# Mutational analysis of a three-helix minibinder against CMRF35-like molecule 8

The target was CMRF35-like molecule 8 from Laurasiatheria.

Target sequence: MTQQDRASWLPSALALLLLWAPGSWSLSGPRTVTGTVGGSLSVQCQYEEEFTGHVKYWYSDLHKKIVETTKSKREVRRGRVSIRDDPANLTFTVTLDSLTEEDDGTYMCGIDKWGPDPTFQVKVSVFP

Starting binder sequence: SEEERERREQERLERHARTFEEIAKMPRHEQAEALRELLEEMRAQEMNPAERFLVFRVEKQLRKAEQ

Co-folded model of the target and the binder:
């Protein structure tokens, strides 16, 4: 018998801690994603049903708000970065193409709403 | 020590985040001034990346409150 029998919906103790933090789970995704120079990576963020009609965005301290959906467009591209909202699955996906080492950094997926935005921090690591 | 500095920075971030959440619960017409005061306090110090992201979120709320 493996540990998966006790927590079939939770793959590890670290994932358990992230999912159980009070007051912070309106929006979730991967804590870290990795890619290689010249390749691509995607970050999928999951949200609650109440946010299906809201603008979703991708932001970093270094690059500011990089890309966001609009009320009329569920898929938006800005240079090497795109964002696509999929309300049927309550997710949106950010794709970074043609990675460089300068893409390494800390980013946020977020949802624009009245009051404080739901956000989730994603570390992007890019290797040669 | 570096551990003490990091603890002070974390406590500062948490205090500002709590203040922001309390301001967001206020009547809309009272929020703008309170948000401006919070931003001034945050910007008075050198900020780490988490604090700069909080400033971004506070600035978004301020713009909404001013509309």
């Amino acid at each position: 018998m493996t540990q998966q029998d006790r927590a079939s919906w939770l793959p590890s103790a670290l994932a358990l801690l992230l999912l159980w933090a009070p007051g912070s789970w309106s929006l979730s995704g991967p804590r870290t994603v990795t890619g290689t120079v010249g390749g691509s990576l995607s970050v999928q963020c999951q949200y609650e049903e109440e946010f299906t009609g809201h603008v979703k965005y991708w932001y970093s301290d270094l690059h500011k708000k990089i890309v966001e959906t609009t009320k009329s467009k569920r898929e938006v591209r800005r240079g090497r970065v795109s964002i696509r909202d999929d309300p049927a699955n309550l997710t949106f996906t950010v794709t970074l193409d043609s990675l460089t080492e300068e893409d390494d950094g800390t980013y946020m997926c977020g949802i624009d709403k009245w009051g404080p935005d739901p956000t989730f921090q994603v570390k992007v690591s890019v290797f040669p | 020590s570096e551990e003490e500095r990091e603890r002070r920075e974390q406590e500062r971030l948490e205090r500002h985040a709590r203040t922001f959440e309390e301001i967001a619960k206020m009547p809309r017409h009272e929020q703008a001034e309170a948000l401006r005061e919070l931003l001034e306090e945050m910007r008075a110090q050198e900020m780490n990346p988490a604090e700069r992201f909080l400033v971004f979120r506070v600035e978004k709320q301020l713009r909404k409150a001013e509309q």

All structures were modelled, and each mutant's binding was judged computationally from a model's own confidence in the interface; nothing was measured.

## 1. F20V and F56Y

In the F20V/F56Y mutant, recognition of the target was predicted to be poorer than in the baseline, here the starting design. Binder F20, on helix 1, had packed against target P116, and binder F56, on helix 3, against target Y57 and Y59. Neither replacement was placed with confidence. Valine is smaller than phenylalanine and tyrosine adds a polar hydroxyl, so either change may have weakened a greasy contact; the pair cannot be separated here. The baseline was unchanged.

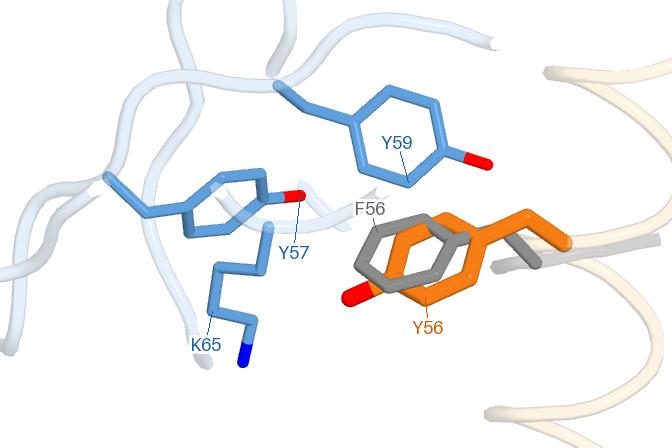
Binder mutation F56Y near target Y57, Y59 and K65, with the old side chain in gray, the new one in orange and target residues in blue. Only one of the repeated predictions is pictured each time, with dashes for its possible hydrogen bonds; the text goes by what most predictions agree on, which may be fewer bonds.

## 2. F56M

The binder was changed by F56M alone. What followed for binding was a predicted impairment. The phenylalanine had lain against the strand tyrosines Y57 and Y59 of the target, whereas the model gave methionine no reliable position. Methionine is hydrophobic but has no aromatic ring, which suggests that greasiness alone was not enough beside these tyrosines. F56 was retained.

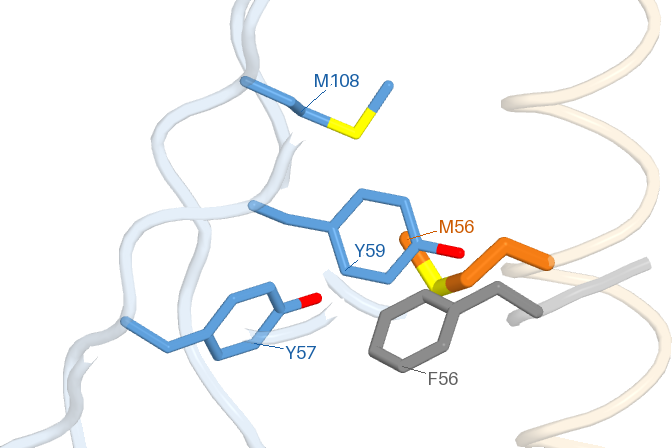
Binder mutation F56M near target Y57, Y59 and M108.

## 3. F20L

The predicted affinity of the F20L mutant, set against the baseline, came out about even. Binder F20 had packed on target P116; leucine made no lasting contact with the target, and the binder shifted. Binder P49 gained packing on target D61, but binder A24 lost P116, binder K64 lost its salt bridge with target D117, and binder R52 came near the like-charged target K64. These mixed gains and losses may have offset one another. The mutation was not carried forward.

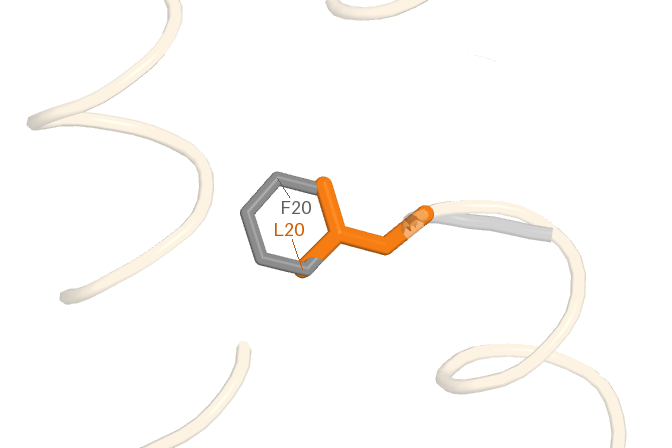
Binder mutation F20L, with the old binder laid onto the new pose and no target residue close enough to be drawn.

## 4. A24R and A65E

In the A24R/A65E mutant, recognition of the target was predicted to be poorer than in the baseline. Binder A24, on helix 1, had packed on target P116, while A65, near the end of helix 3, had only grazed target W114. Neither new side chain settled into a trustworthy position. Both mutations put a long, charged group where a small, nonpolar one had been, a plausible cause, though their separate effects are unknown. Both alanines stayed.

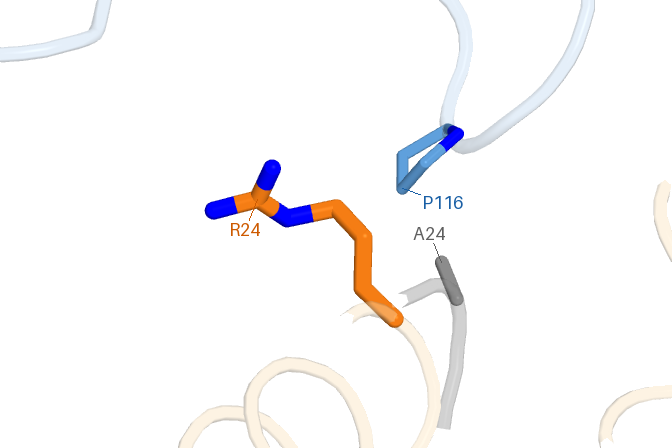
Binder mutation A24R near target P116, with the mutant laid onto the earlier design's pose.

## 5. F56R

The binder was changed by F56R. What followed for binding was, by prediction, impairment. The original phenylalanine had packed on target Y57 and Y59; arginine had no confident placement there. Its charge probably suited this aromatic surface poorly, particularly with the positively charged K64 and K65 of the target nearby. The baseline kept F56.

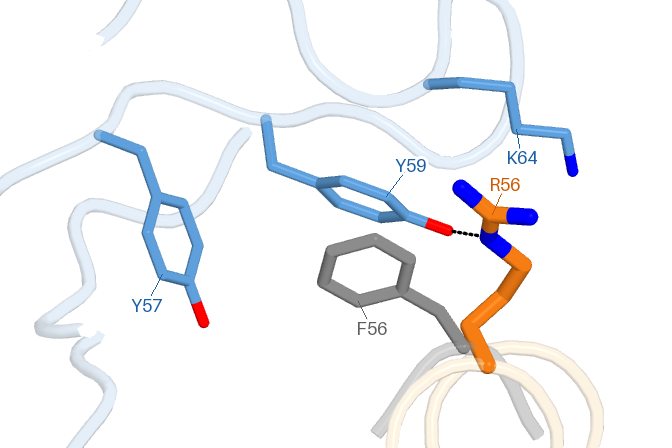
Binder mutation F56R near target Y57, Y59 and K64.

## 6. Q31R and Q61N

The predicted affinity of the Q31R/Q61N mutant, set against the baseline, came out far ahead. On helix 2, Q31 had made no steady contact with the target; R31 packed on target W114. On helix 3, Q61 had packed on target G115 and hydrogen-bonded to its backbone; N61 kept both interactions and added packing on W114.

The binder also shifted. F20 gained packing on G115, and A24 exchanged P116 for W114, to which its own backbone now hydrogen-bonded. In return, R28 lost W114 and R52 lost its packing on D61. The fuller engagement of the target's W114 loop probably helped, but the two mutations were not tested apart. Both were carried forward, giving a new baseline.

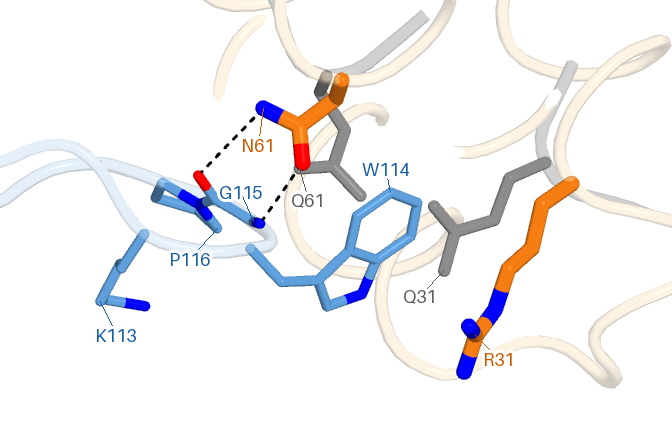
Binder mutations Q61N and Q31R near target K113, W114, G115 and P116.

## 7. P49N and F53L

In the P49N/F53L mutant, recognition of the target was predicted to be far poorer than in the baseline. On helix 3, binder P49 had packed on target D61, and F53 on target Y59, M108 and T119. Neither replacement was confidently positioned. Leucine is smaller than phenylalanine and not aromatic, so it may have filled the space between these strand residues less well, but P49N could have contributed too. Neither mutation was kept.

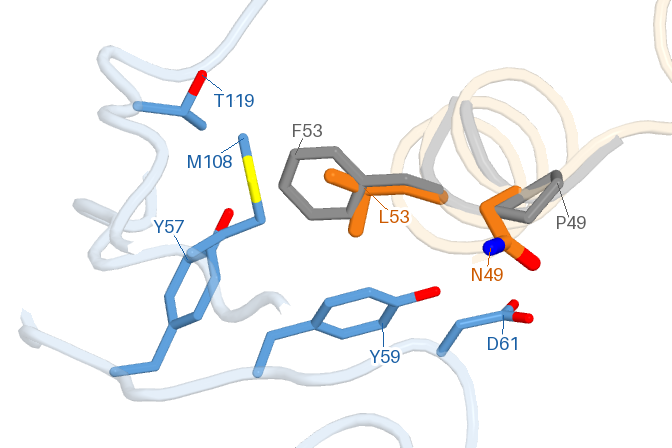
Binder mutations F53L and P49N near target Y57, Y59, D61, M108 and T119, with the mutant laid onto the earlier design's pose.

## 8. F20H

The binder was changed by F20H. What followed for binding was a predicted impairment. In the current pose, F20 packed on target G115 and P116, and histidine touched both only faintly. Histidine is aromatic but more polar, which may explain its weaker hold on this nonpolar patch. F20 remained in the baseline.

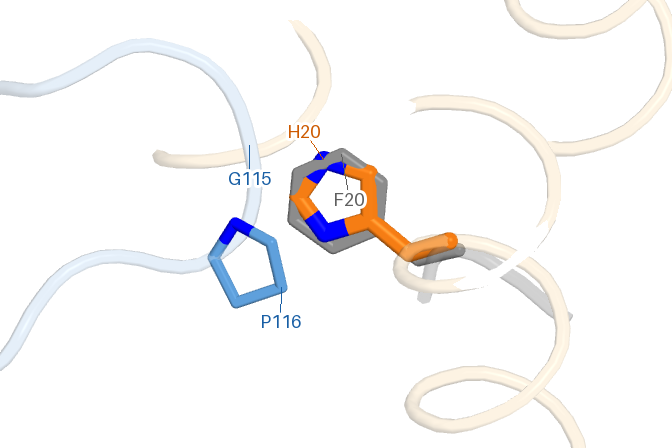
Binder mutation F20H near target G115 and P116.

## 9. R31L

The predicted affinity of the R31L mutant, set against the baseline, came out far behind. Leucine still packed on target W114, as arginine had, but the pose moved. Binder F20 left target G115 and P116 for L17, binder T19 met target W9 and A13, and A24 lost its backbone hydrogen bond to W114. Contact with the tryptophan was therefore not sufficient; the loss of arginine's length and charge may have mattered. R31 was retained.

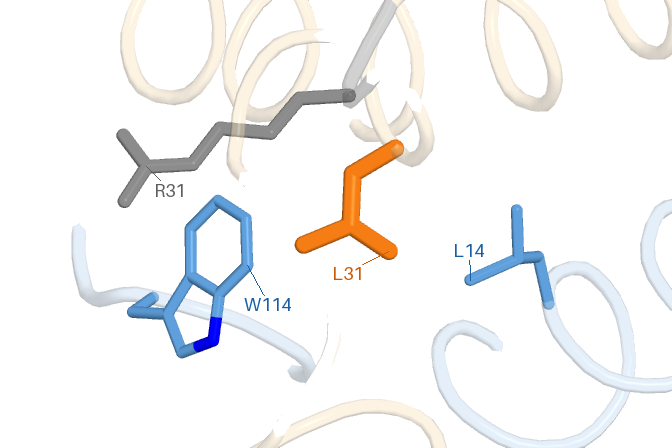
Binder mutation R31L near target L14 and W114, with the old binder laid onto the new pose.

## 10. A24L

In the A24L mutant, recognition of the target was predicted to be far poorer than in the baseline. The new leucine packed on more of the target than alanine had, reaching W114, G115 and P116. However, A24's backbone hydrogen bond to W114 disappeared, the pose shifted, and binder F20 lost G115 and P116. The larger side chain probably crowded this site, gaining its own contacts at its neighbor's expense. Alanine stayed.

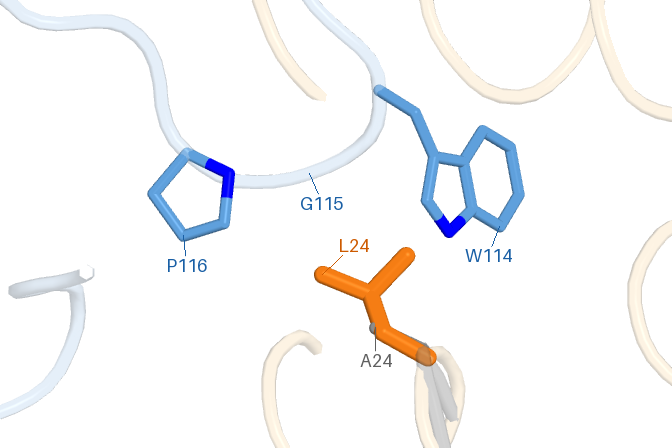
Binder mutation A24L near target W114, G115 and P116, with the old binder laid onto the new pose.

## 11. L35I

The binder was changed by L35I. What followed for binding was, in the model, severe impairment. Binder L35, on helix 2, had made only marginal contact with target W114, and isoleucine was not placed with confidence. The two residues are equally large and hydrophobic, and so slight a contact does not explain so large a loss. L35 was kept.

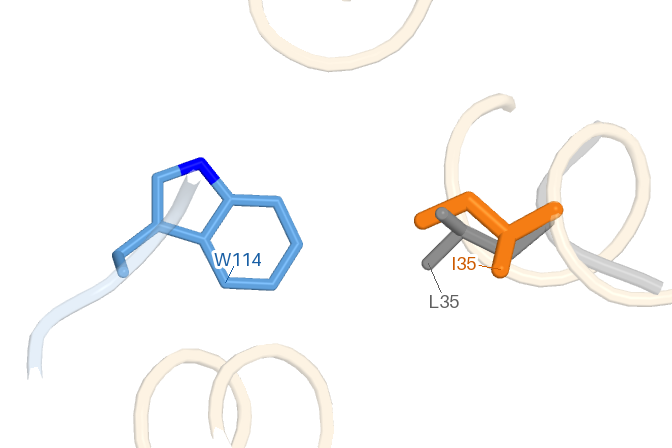
Binder mutation L35I near target W114, with the mutant laid onto the earlier design's pose.

## 12. E11A

The predicted affinity of the E11A mutant, set against the baseline, came out ahead. Position 11, on helix 1, had no steady contact with the target either as glutamate or as alanine. The mutation removed a negative charge, but the contacts offer no reason for the gain. E11A was carried forward into a new baseline.

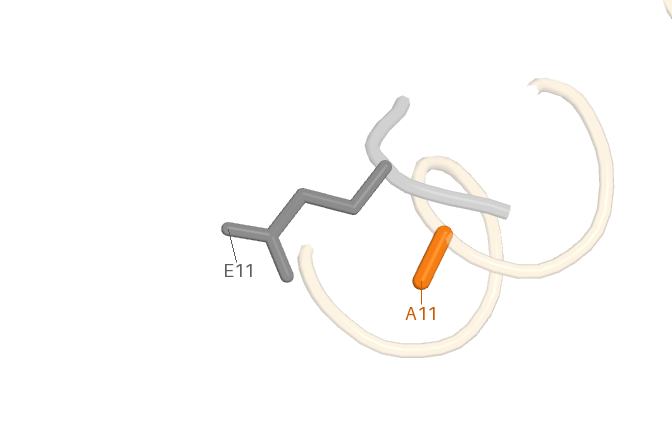
Binder mutation E11A, with no target residue close enough to be drawn.

## 13. K60S and K64N

In the K60S/K64N mutant, recognition of the target was predicted to be far poorer than in the baseline. On helix 3, binder K60 had formed salt bridges with target D112 and D117. Binder K64 had bridged to D112, hydrogen-bonded to the backbone of target K113 and packed on W114. Neither shorter, neutral replacement was confidently placed. Losing two positive charges opposite acidic residues is a likely cause, although the pair does not show how much each lysine contributed. Both lysines stayed.

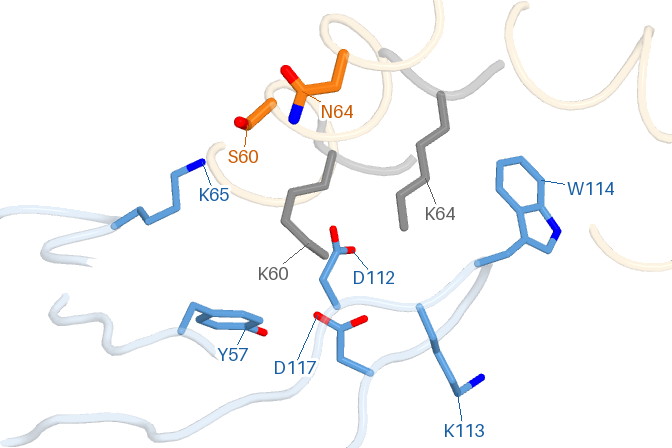
Binder mutations K64N and K60S near target Y57, K65, D112, K113, W114 and D117, with the mutant laid onto the earlier design's pose.

## 14. K64L

The binder was changed by K64L alone. What followed for binding was a large predicted impairment. Leucine preserved the packing on target W114 but lost the salt bridge with D112 and the hydrogen bond to the backbone of K113. A hydrophobic side chain could replace only the greasy part of lysine's role, which probably accounts for the loss. K64 was retained.

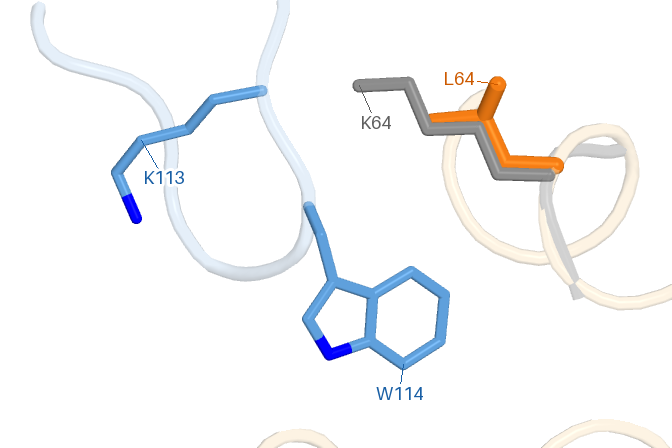
Binder mutation K64L near target K113 and W114, with the old binder laid onto the new pose.

## 15. R57Q

The predicted affinity of the R57Q mutant, set against the baseline, came out ahead. Binder R57, on helix 3, had packed on target D117. Glutamine kept that packing and also hydrogen-bonded to D117's backbone. The added hydrogen bond may have outweighed the loss of a positive charge beside this aspartate. R57Q was carried forward, giving a new baseline.

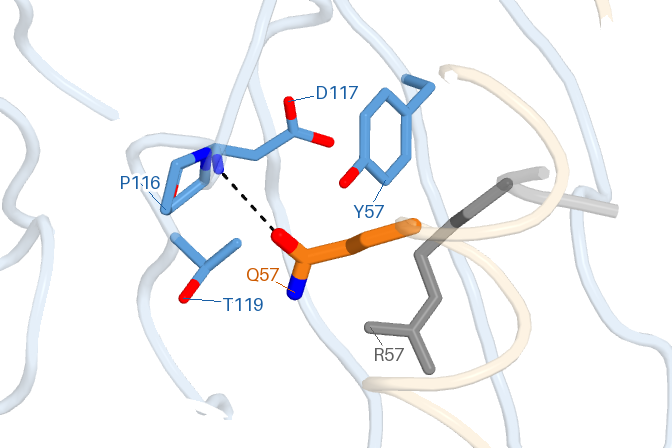
Binder mutation R57Q near target Y57, P116, D117 and T119.

## 16. R31L in the updated baseline

In the R31L mutant, now also carrying E11A and R57Q, recognition of the target was predicted to be far poorer than in the baseline. Leucine packed on target W114 and L14. The pose shifted again: binder F20 and E21 lost P116, F20 also lost G115, and F20 and I23 turned to target L17, with I23 touching L14 as well. As before, leucine's contact with W114 did not substitute for arginine, perhaps because it lacks the charge and reach. R31 stayed.

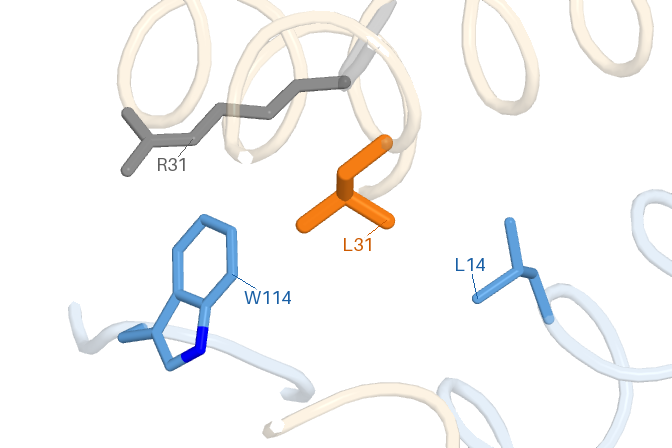
Binder mutation R31L near target L14 and W114, with the old binder laid onto the new pose.

## 17. N61H

The binder was changed by N61H. What followed for binding was, by prediction, severe impairment. Histidine kept the hydrogen bond to the backbone of target G115, added one to that of K113, and packed on both W114 and G115. Yet the pose shifted and binder A65 lost W114. Histidine's greater bulk may have disturbed the fit, but its local contacts alone would not have foretold the result. N61 was retained.

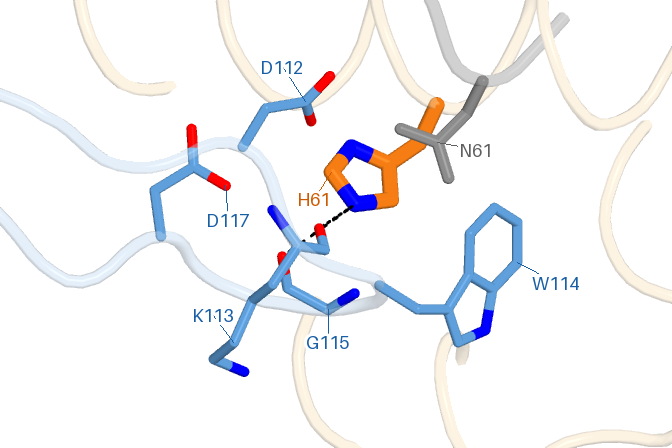
Binder mutation N61H near target D112, K113, W114, G115 and D117.

## Final design and lessons for this target

The best design carried Q31R, Q61N, E11A and R57Q, and was predicted to bind far better than the starting design.

Final binder sequence: SEEERERREQARLERHARTFEEIAKMPRHERAEALRELLEEMRAQEMNPAERFLVFQVEKNLRKAEQ

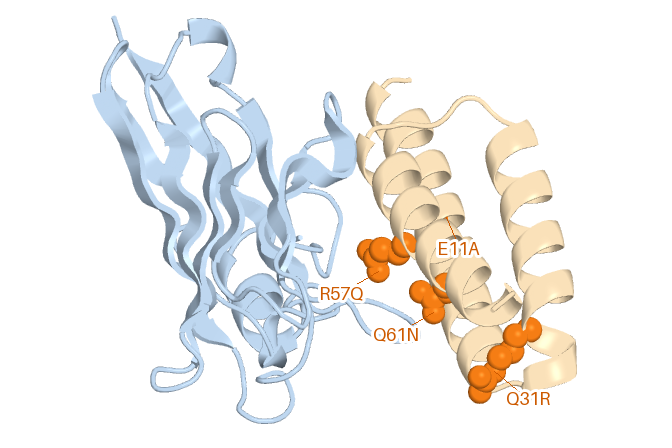
The whole final complex, with the target in pale blue, the binder in pale orange and the side chains that differ from the start as orange spheres.

The predictions favored a binder that paired an aromatic face with a positively charged one. On helix 3, phenylalanine at 56 suited target Y57 and Y59: methionine and arginine both fared worse, as did tyrosine, though only alongside F20V. F53 covered the same strands, but its importance rests on a double mutant.

Around target W114, the predictions favored arginine at 31, asparagine at 61 and a small residue at 24. Leucine at 31 or 24 and histidine at 61 all touched the tryptophan and still fared far worse, so contact there was a poor guide by itself. Position 20 was more tolerant: leucine came out even in the starting design, while histidine was worse in the later pose.

Facing target D112 and D117, lysine at 64 was favored for its charge as well as its packing. K60 probably helped likewise, but was never tested alone. At 57, a neutral glutamine was favored over arginine, so added positive charge was not always better.

The predictions advised against polar or charged replacements on the aromatic face, bulk at 24, and loss of the lysine at 64. The effects of E11A and L35I remain unexplained by contacts, a reminder that positions at or beyond the interface's edge can matter too.